Nanobody Design Against a Cupin Domain

A single phenylalanine is the only aromatic residue in the site considered here, a surface made mostly of strands on a cupin domain-containing protein from Pseudomonadota. The binder is a nanobody of 120 residues. Every structure, gain, loss and tie described below is a computational estimate rather than a measurement.

Target sequence: MQVVKLSYPAPPDRLETLISLTKSSNLRHELGTAFLQKGTRMPDDGKSTHSRHEVSVILEGKLSTTAGGITTILEAGDIVSIPAGEPQFSLVLEDTRLIYVFFDD

Starting nanobody: EVQLVESGGGLVQAGGSLRLSCAASGFTGPIILMTWYRQAPGKEREWVAAIAEDGFQMYADSVKGRFTISRDNSKNTVYLQMNSLKPEDTAVYYCNVPVLRRRRPSNQYWGQGTQVTVSS

The two are predicted to dock like this:
């Protein structure tokens, strides 16, 4: 059993890994947090892709996320699932805190 | 019925200015974010600027300092003032409004686009 206390990265860092479970090159699982300040575009330019599937839970704040050409507004209580390799970017409309999970599927 | 109608495109010399408008109608709730995108021939559509309900503005680095986004809530209209235009700004400009739709596959609306052509 592993117990980790929730914490957030300090700016300018945006992401903080809290739990990392790697069994092989094909079983890389990570849970962490993000703190994104209002006015942040993530990434700063273009779009990002992740080699793993993302599931994120918005704990507070508000942001716009574009993934696979579809844009939606996310706020506290929303859960988003983004497939591996899908290009994405976000516009942070209010200071936002979230938990993310990256995993091989 | 939701509609987004862009206008204000045209042909302009490098260094010139244009003002784009996008009139939104048929929305039943607040418009959280209004966004401009552009697409040049043979390229993917790219984000240009966005304005939130509270007036907060965000810009792509390539247009920062030259373009200004604004909105008039009484008309549900977003504007893009484009100054110091460059040939690289040549594109079809699209208005976009993301929404959360209950049990719907689409979470956004697009306008038809308006052509901007900047000659050297």
């Amino acid at each position: 059993m592993q117990v980790v206390k929730l914490s957030y990265p300090a700016p300018p860092d945006r992401l903080e890994t809290l739990i990392s479970l790697t069994k092989s090159s094909n079983l890389r699982h990570e849970l962490g947090t993000a703190f994104l300040q209002k006015g942040t575009r993530m990434p700063d330019d273009g779009k990002s892709t992740h080699s793993r599937h993302e599931v994120s839970v918005i704990l507070e704040g508000k942001l716009s996320t574009t993934a696979g050409g579809i844009t939606t507004i996310l706020e506290a209580g929303d859960i988003v699932s983004i497939p591996a390799g899908e290009p994405q970017f976000s516009l942070v409309l209010e200071d936002t805190r979230l938990i993310y999970v990256f995993f091989d599927d | 019925e939701v509609q987004l109608v862009e206008s204000g495109g045209g042909l302009v010399q490098a260094g010139g200015s244009l003002r784009l408008s996008c009139a939104a109608s048929g929305f039943t709730g607040p418009i959280i974010l209004m966004t401009w995108y552009r697409q040049a021939p043979g390229k993917e559509r790219e984000w240009v600027a966005a304005i939130a309900e509270d007036g907060f503005q965000m810009y792509a680095d390539s247009v920062k300092g030259r373009f200004t986004i604004s909105r008039d809530n009484s008309k549900n209209t977003v504007y893009l003032q484009m100054n110091s235009l460059k040939p690289e700004d040549t594109a079809v400009y699209y208005c976009n409004v993301p929404v959360l739709r209950r049990r719907r596959p689409s979470n956004q609306y697009w306008g038809q686009g308006t052509q901007v052509t900047v000659s050297s």

Numbering is sequential along each chain, with no antibody scheme applied. Initially, the binder's framework residues Y37 and W47 rest on that phenylalanine, target F89. CDR1 touches target I73, CDR2 covers target K38, G39, R41 and L91, and CDR3 lies along target G69 to I73. Each design makes one substitution in the binder and is compared with the current lead, at first the starting sequence.

Q: How does I32→F in CDR1 fare?

A: It underperforms in silico. Isoleucine packs against target I73, whereas phenylalanine only grazes I73 and K62, suggesting that the ring fits poorly. New contacts from binder V99 to target T71 and T72 do not compensate.

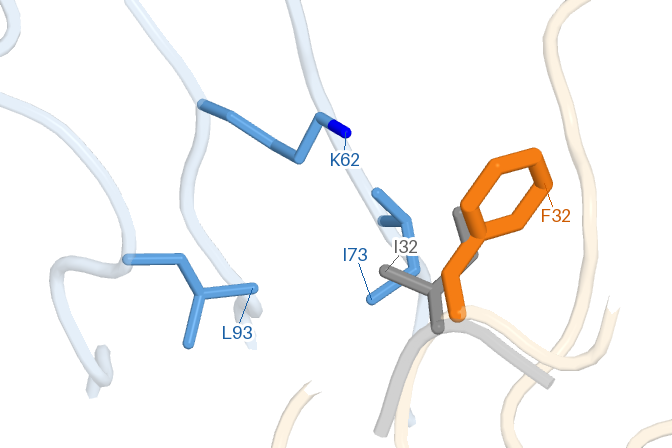
I32→F near target K62, I73 and L93, with the old side chain gray, the new one orange and target residues blue. Dashes in these pictures mark polar contacts in a single prediction; the text follows the consensus of the predictions, so the two can differ.

Q: What does the neighboring L33→F do?

A: The modelled interface deteriorates sharply. Phenylalanine keeps leucine's contact with target I73 and adds S64 and L93, but binder I32 loses I73 and binder Q108 loses its hold on target T71. The ring's bulk may displace these neighbors.

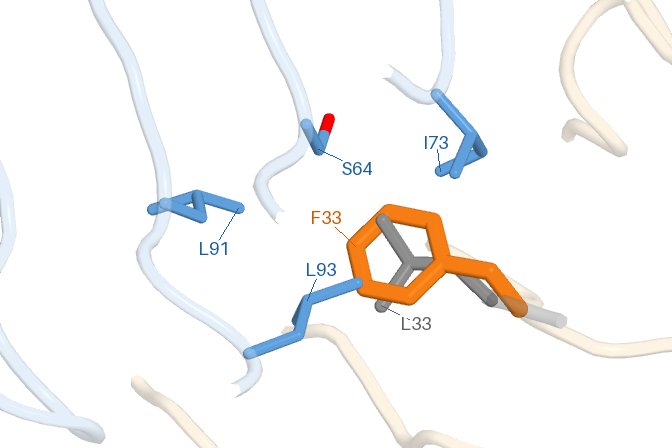
L33→F with target S64, I73, L91 and L93.

Q: What follows from N107→L in CDR3?

A: The predicted effect is neutral. Both side chains merely brush target T71, so the added hydrophobic surface probably has little to bury itself against.

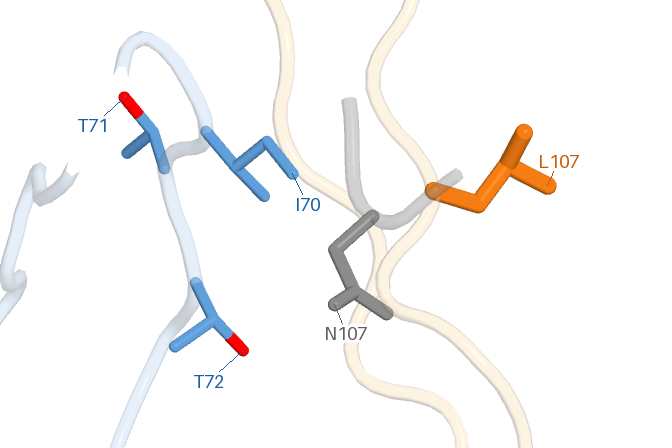
N107→L beside target I70, T71 and T72.

Q: How does L100→K in CDR3 compare?

A: The modelled interface improves, and this design becomes the current lead. Leucine hardly reaches target T72, while lysine forms salt bridges with target E75 and D78. Pairing with these acids plausibly outweighs the packing lost between binder Q108 and target T71.

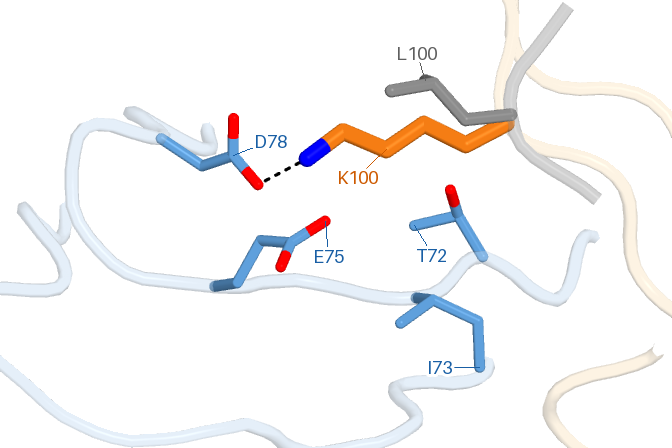
L100→K with target T72, I73, E75 and D78.

Q: With K100 carried forward, what does I32→T do?

A: It ties with the current lead in silico. Threonine, branched close to the backbone like isoleucine, still packs on target I73 despite its hydroxyl group. Binder L33 also picks up target L93.

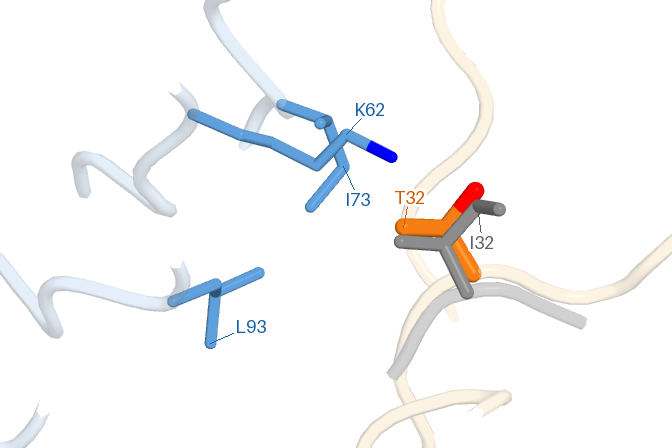
I32→T near target K62, I73 and L93.

Q: What is the effect of A50→T in CDR2?

A: The calculation shows no preference. Threonine turns alanine's glancing touch on target L91 into real packing, and binder L33 and F56 reach target L93. However, the salt bridge from binder D54 to target K38 disappears, perhaps cancelling the gains.

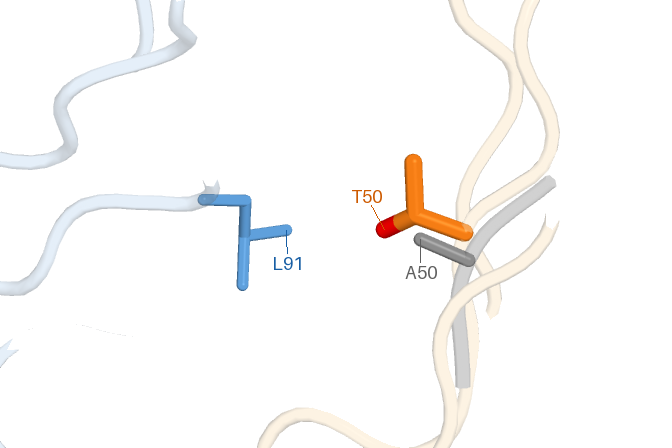
A50→T next to target L91.

Q: How does P98→A in CDR3 perform?

A: It is disfavored by the calculation. Proline packs on target T71 and I73, alanine on I73 alone. Binder S106 shifts from target T72 to I73, binder K100 loses target D78, and binder Q108 loses its hydrogen bond to target G69. Proline may help position the loop in this lead.

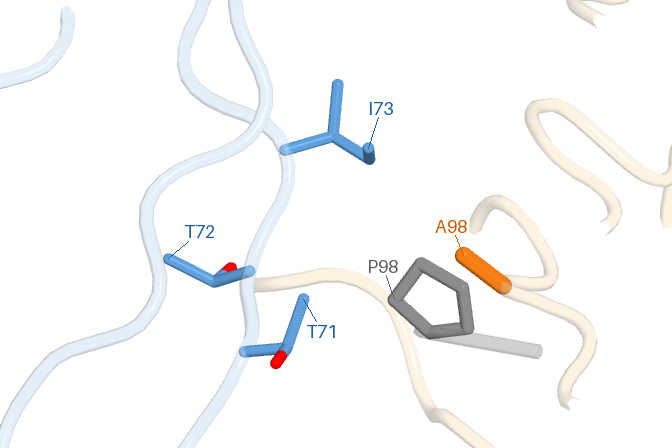
P98→A with target T71, T72 and I73.

Q: What happens with L33→N?

A: The predicted effect is strongly negative. Asparagine leaves target I73 and contacts L93 instead. A polar amide is probably a poor replacement for leucine among these hydrophobic side chains.

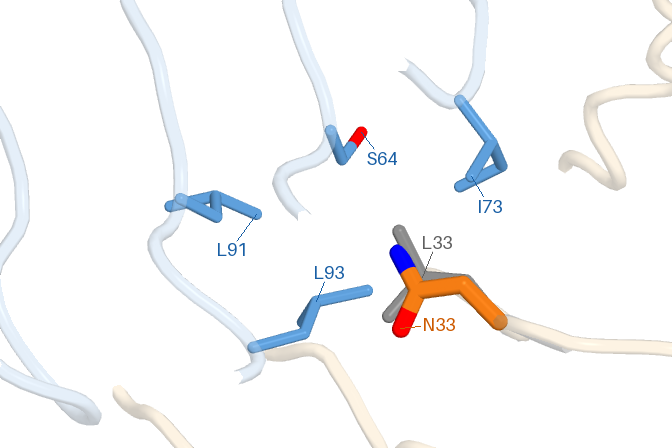
L33→N with target S64, I73, L91 and L93.

Q: Where does A52→Q in CDR2 leave the design?

A: The modelled interface holds level. Alanine scarcely meets target L93, whereas glutamine packs on it and hydrogen-bonds to its backbone. Possibly offsetting this, binder D54 comes near the like-charged target E94, and binder I32 loses target I73.

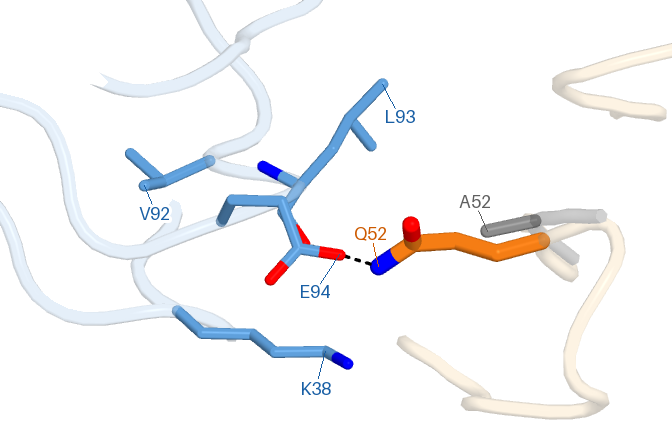
A52→Q near target K38, V92, L93 and E94.

Q: What does I32→V do?

A: Its predicted effect is negligible. Valine preserves the packing on target I73, and binder L33 gains target L93. Together with the threonine and phenylalanine results, this suggests that a compact, branched side chain suffices at position 32.

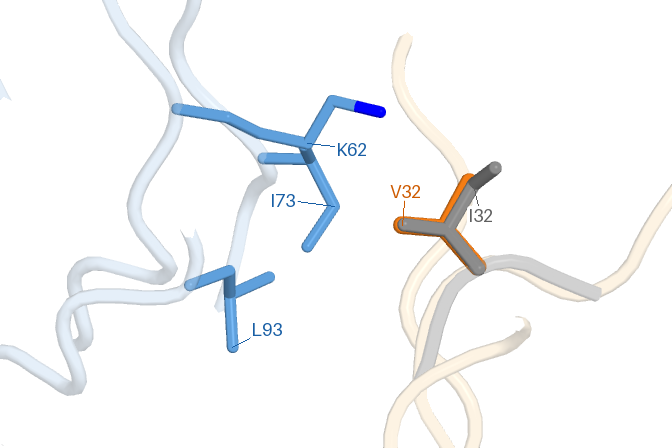
I32→V near target K62, I73 and L93.

Q: How does L33→P fare?

A: It underperforms in silico by a wide margin. Proline still touches target I73, and new contacts include a salt bridge from binder E53 to target K62, although binder I32 loses I73. The contacts do not account for so large a drop; proline may strain the backbone here.

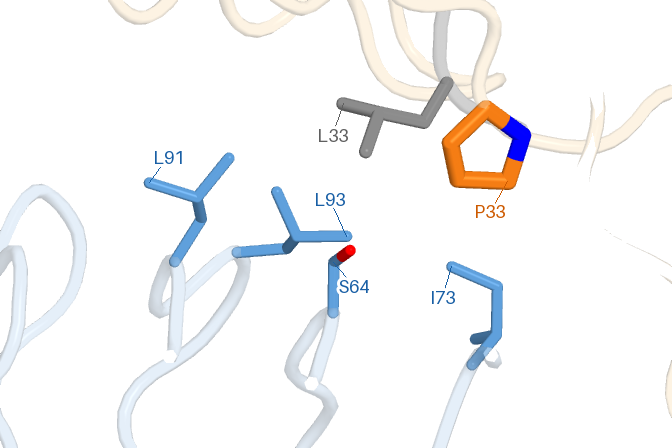
L33→P with target S64, I73, L91 and L93.

Q: What comes of M58→W in CDR2?

A: The predicted effect is positive, and W58 joins K100 in the current lead. Methionine packs on target G39, T40, R41 and L91. Tryptophan keeps G39 and L91, adds L93 and hydrogen-bonds to the G39 backbone. A broad ring plausibly suits the flat surface beside a glycine.

Elsewhere, binder L33 moves from target I73 to L91, and binder D61 meets target D45 despite their like charges. Binder Y37 and F56 lose target F89 and K38, respectively.

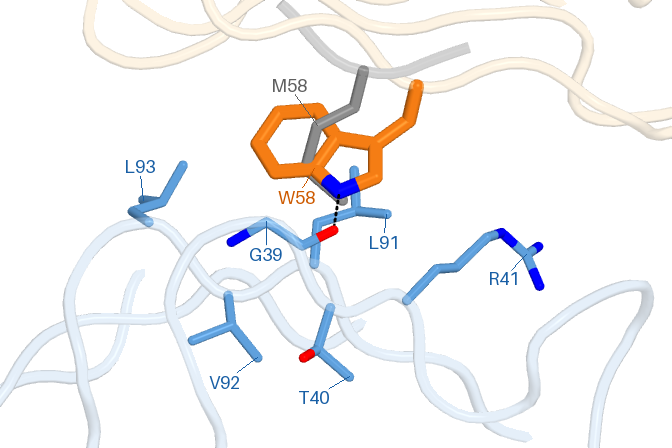
M58→W with target G39, T40, R41, L91, V92 and L93.

Q: On this lead, what does S106→A in CDR3 do?

A: It performs about equally in silico. Alanine packs on target T72, which serine only skims, while binder K100 loses a hydrogen bond to the backbone of target I73.

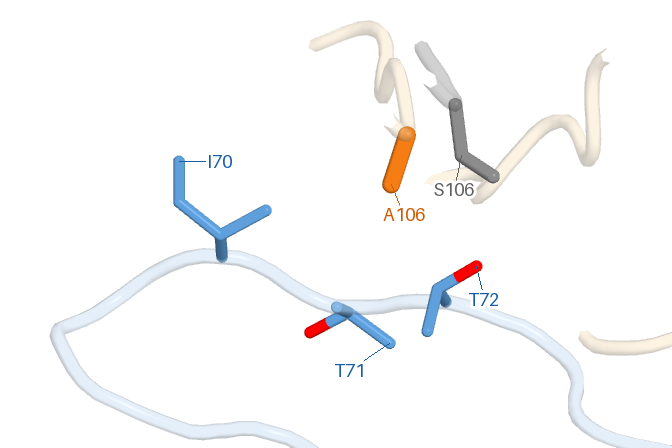
S106→A beside target I70, T71 and T72.

Q: How does K100→Y compare?

A: It is neither favored nor disfavored by the calculation. Lysine here forms a salt bridge with target D78 and both packs on and hydrogen-bonds to target I73. Tyrosine packs on both residues and hydrogen-bonds to D78. A long side chain with a polar tip therefore seems sufficient, even without charge.

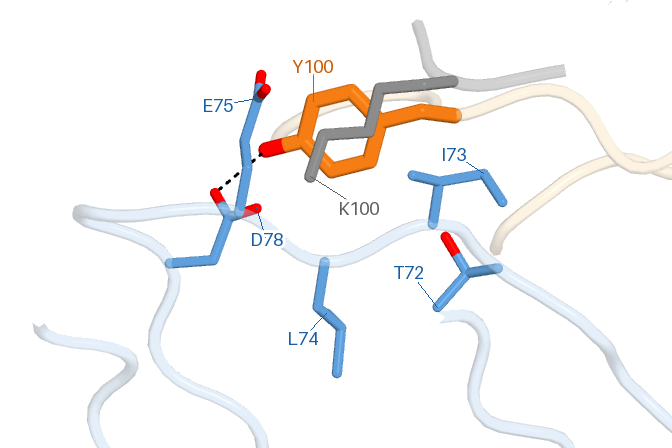
K100→Y with target T72, I73, L74, E75 and D78.

Q: What does P98→A do with W58 present?

A: The modelled interface is essentially unchanged. Alanine again gives up target T71, and binder K100 again loses target D78. This time binder Q108 keeps its bond to target G69 and gains packing on T71, which may cushion the loss. Proline's value appears to depend on its surroundings.

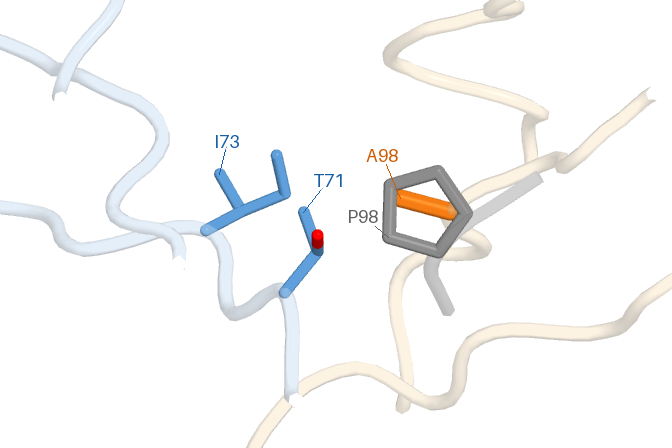
P98→A with target T71 and I73.

Q: What is the result of W58→H?

A: The modelled interface deteriorates. Histidine retains target G39 and L91 but loses L93 and the backbone hydrogen bond. The smaller, more polar ring probably covers this patch less well.

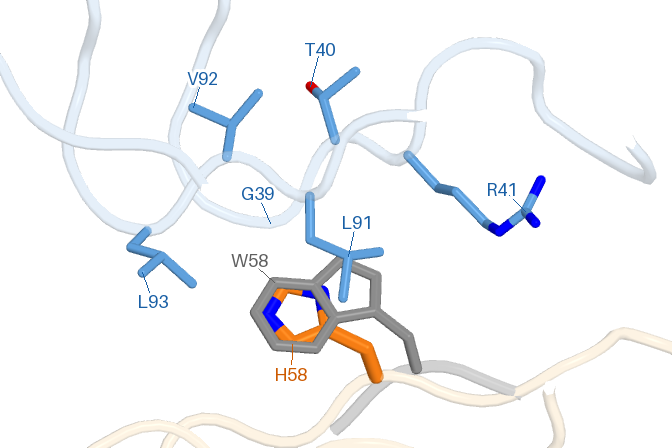
W58→H with target G39, T40, R41, L91, V92 and L93.

Q: And of W58→F?

A: It matches the current lead in silico. Phenylalanine also lacks the hydrogen bond, but packs on target G39, L91 and L93. Surrounding contacts change just as they do with histidine, so hydrophobic coverage extending to L93 seems more important than that bond.

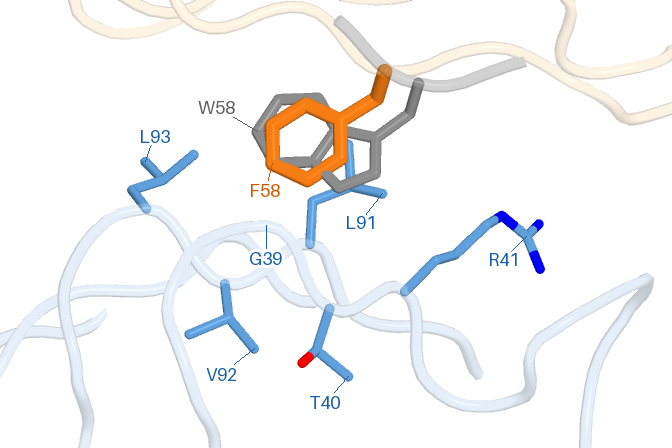
W58→F with target G39, T40, R41, L91, V92 and L93.

Q: How does F56→N in CDR2 perform?

A: The predicted effect is neutral. Phenylalanine's packing on target G39 gives way to faint contact with K38 and G39, while binder W58 gains target R41. The ring at position 56 appears dispensable in this lead.

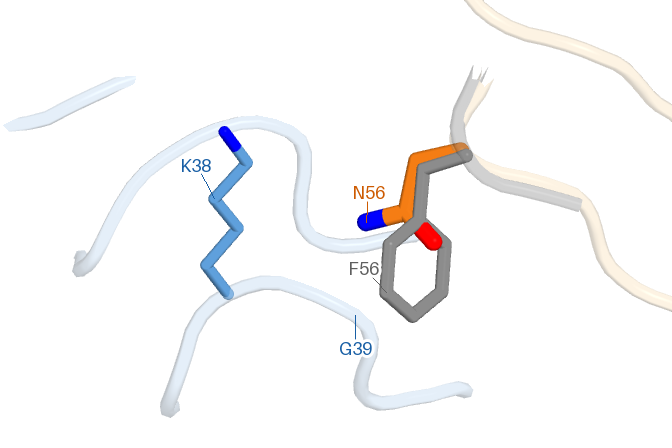
F56→N near target K38 and G39.

Q: What does S106→R do?

A: The calculation rates it about the same. Serine's light touch on target T72 is lost, arginine finds no stable partner, and binder K100 loses its bond to the target I73 backbone. Position 106 seems peripheral.

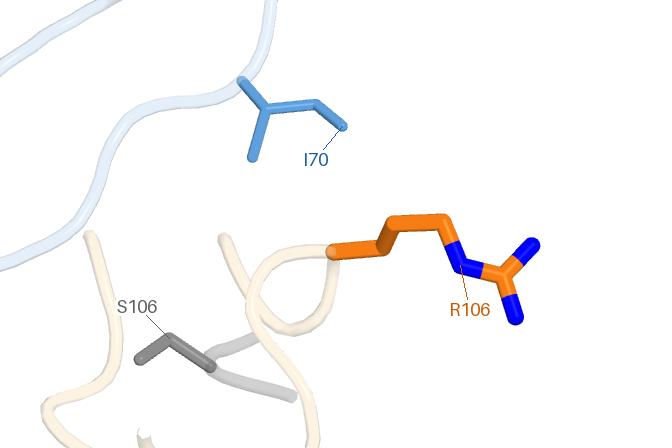
S106→R near target I70, with the old binder overlaid on the new pose.

The best design overall is M58→W + L100→K. It outperforms the starting nanobody in silico by a large margin, and its interface is predicted with confidence.

Final nanobody: EVQLVESGGGLVQAGGSLRLSCAASGFTGPIILMTWYRQAPGKEREWVAAIAEDGFQWYADSVKGRFTISRDNSKNTVYLQMNSLKPEDTAVYYCNVPVKRRRRPSNQYWGQGTQVTVSS

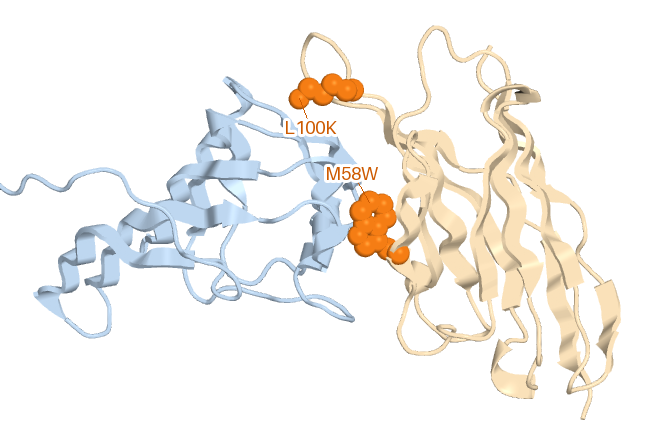
The final complex, with the target pale blue, the binder pale orange and the side chains changed by M58→W + L100→K as orange spheres.

For this target, the predictions favor a large hydrophobic aromatic at binder position 58, tryptophan or phenylalanine, covering target G39, L91 and L93. At position 100 they favor a long side chain with a polar tip, lysine or tyrosine, reaching target D78. Leucine is preferred at 33 over every alternative tried, isoleucine, valine or threonine serves at 32 against target I73, and proline is the safer choice at 98.

Binder W47 on target R41, F89 and L91, and binder Q108 bonding to target G69 and T71, also support the modelled interface, though neither is varied. Binder positions 50, 52, 56, 106 and 107 tolerate the substitutions tried without predicted gain. The calculations argue against phenylalanine at 32, histidine at 58 and, most strongly, phenylalanine, asparagine or proline at 33.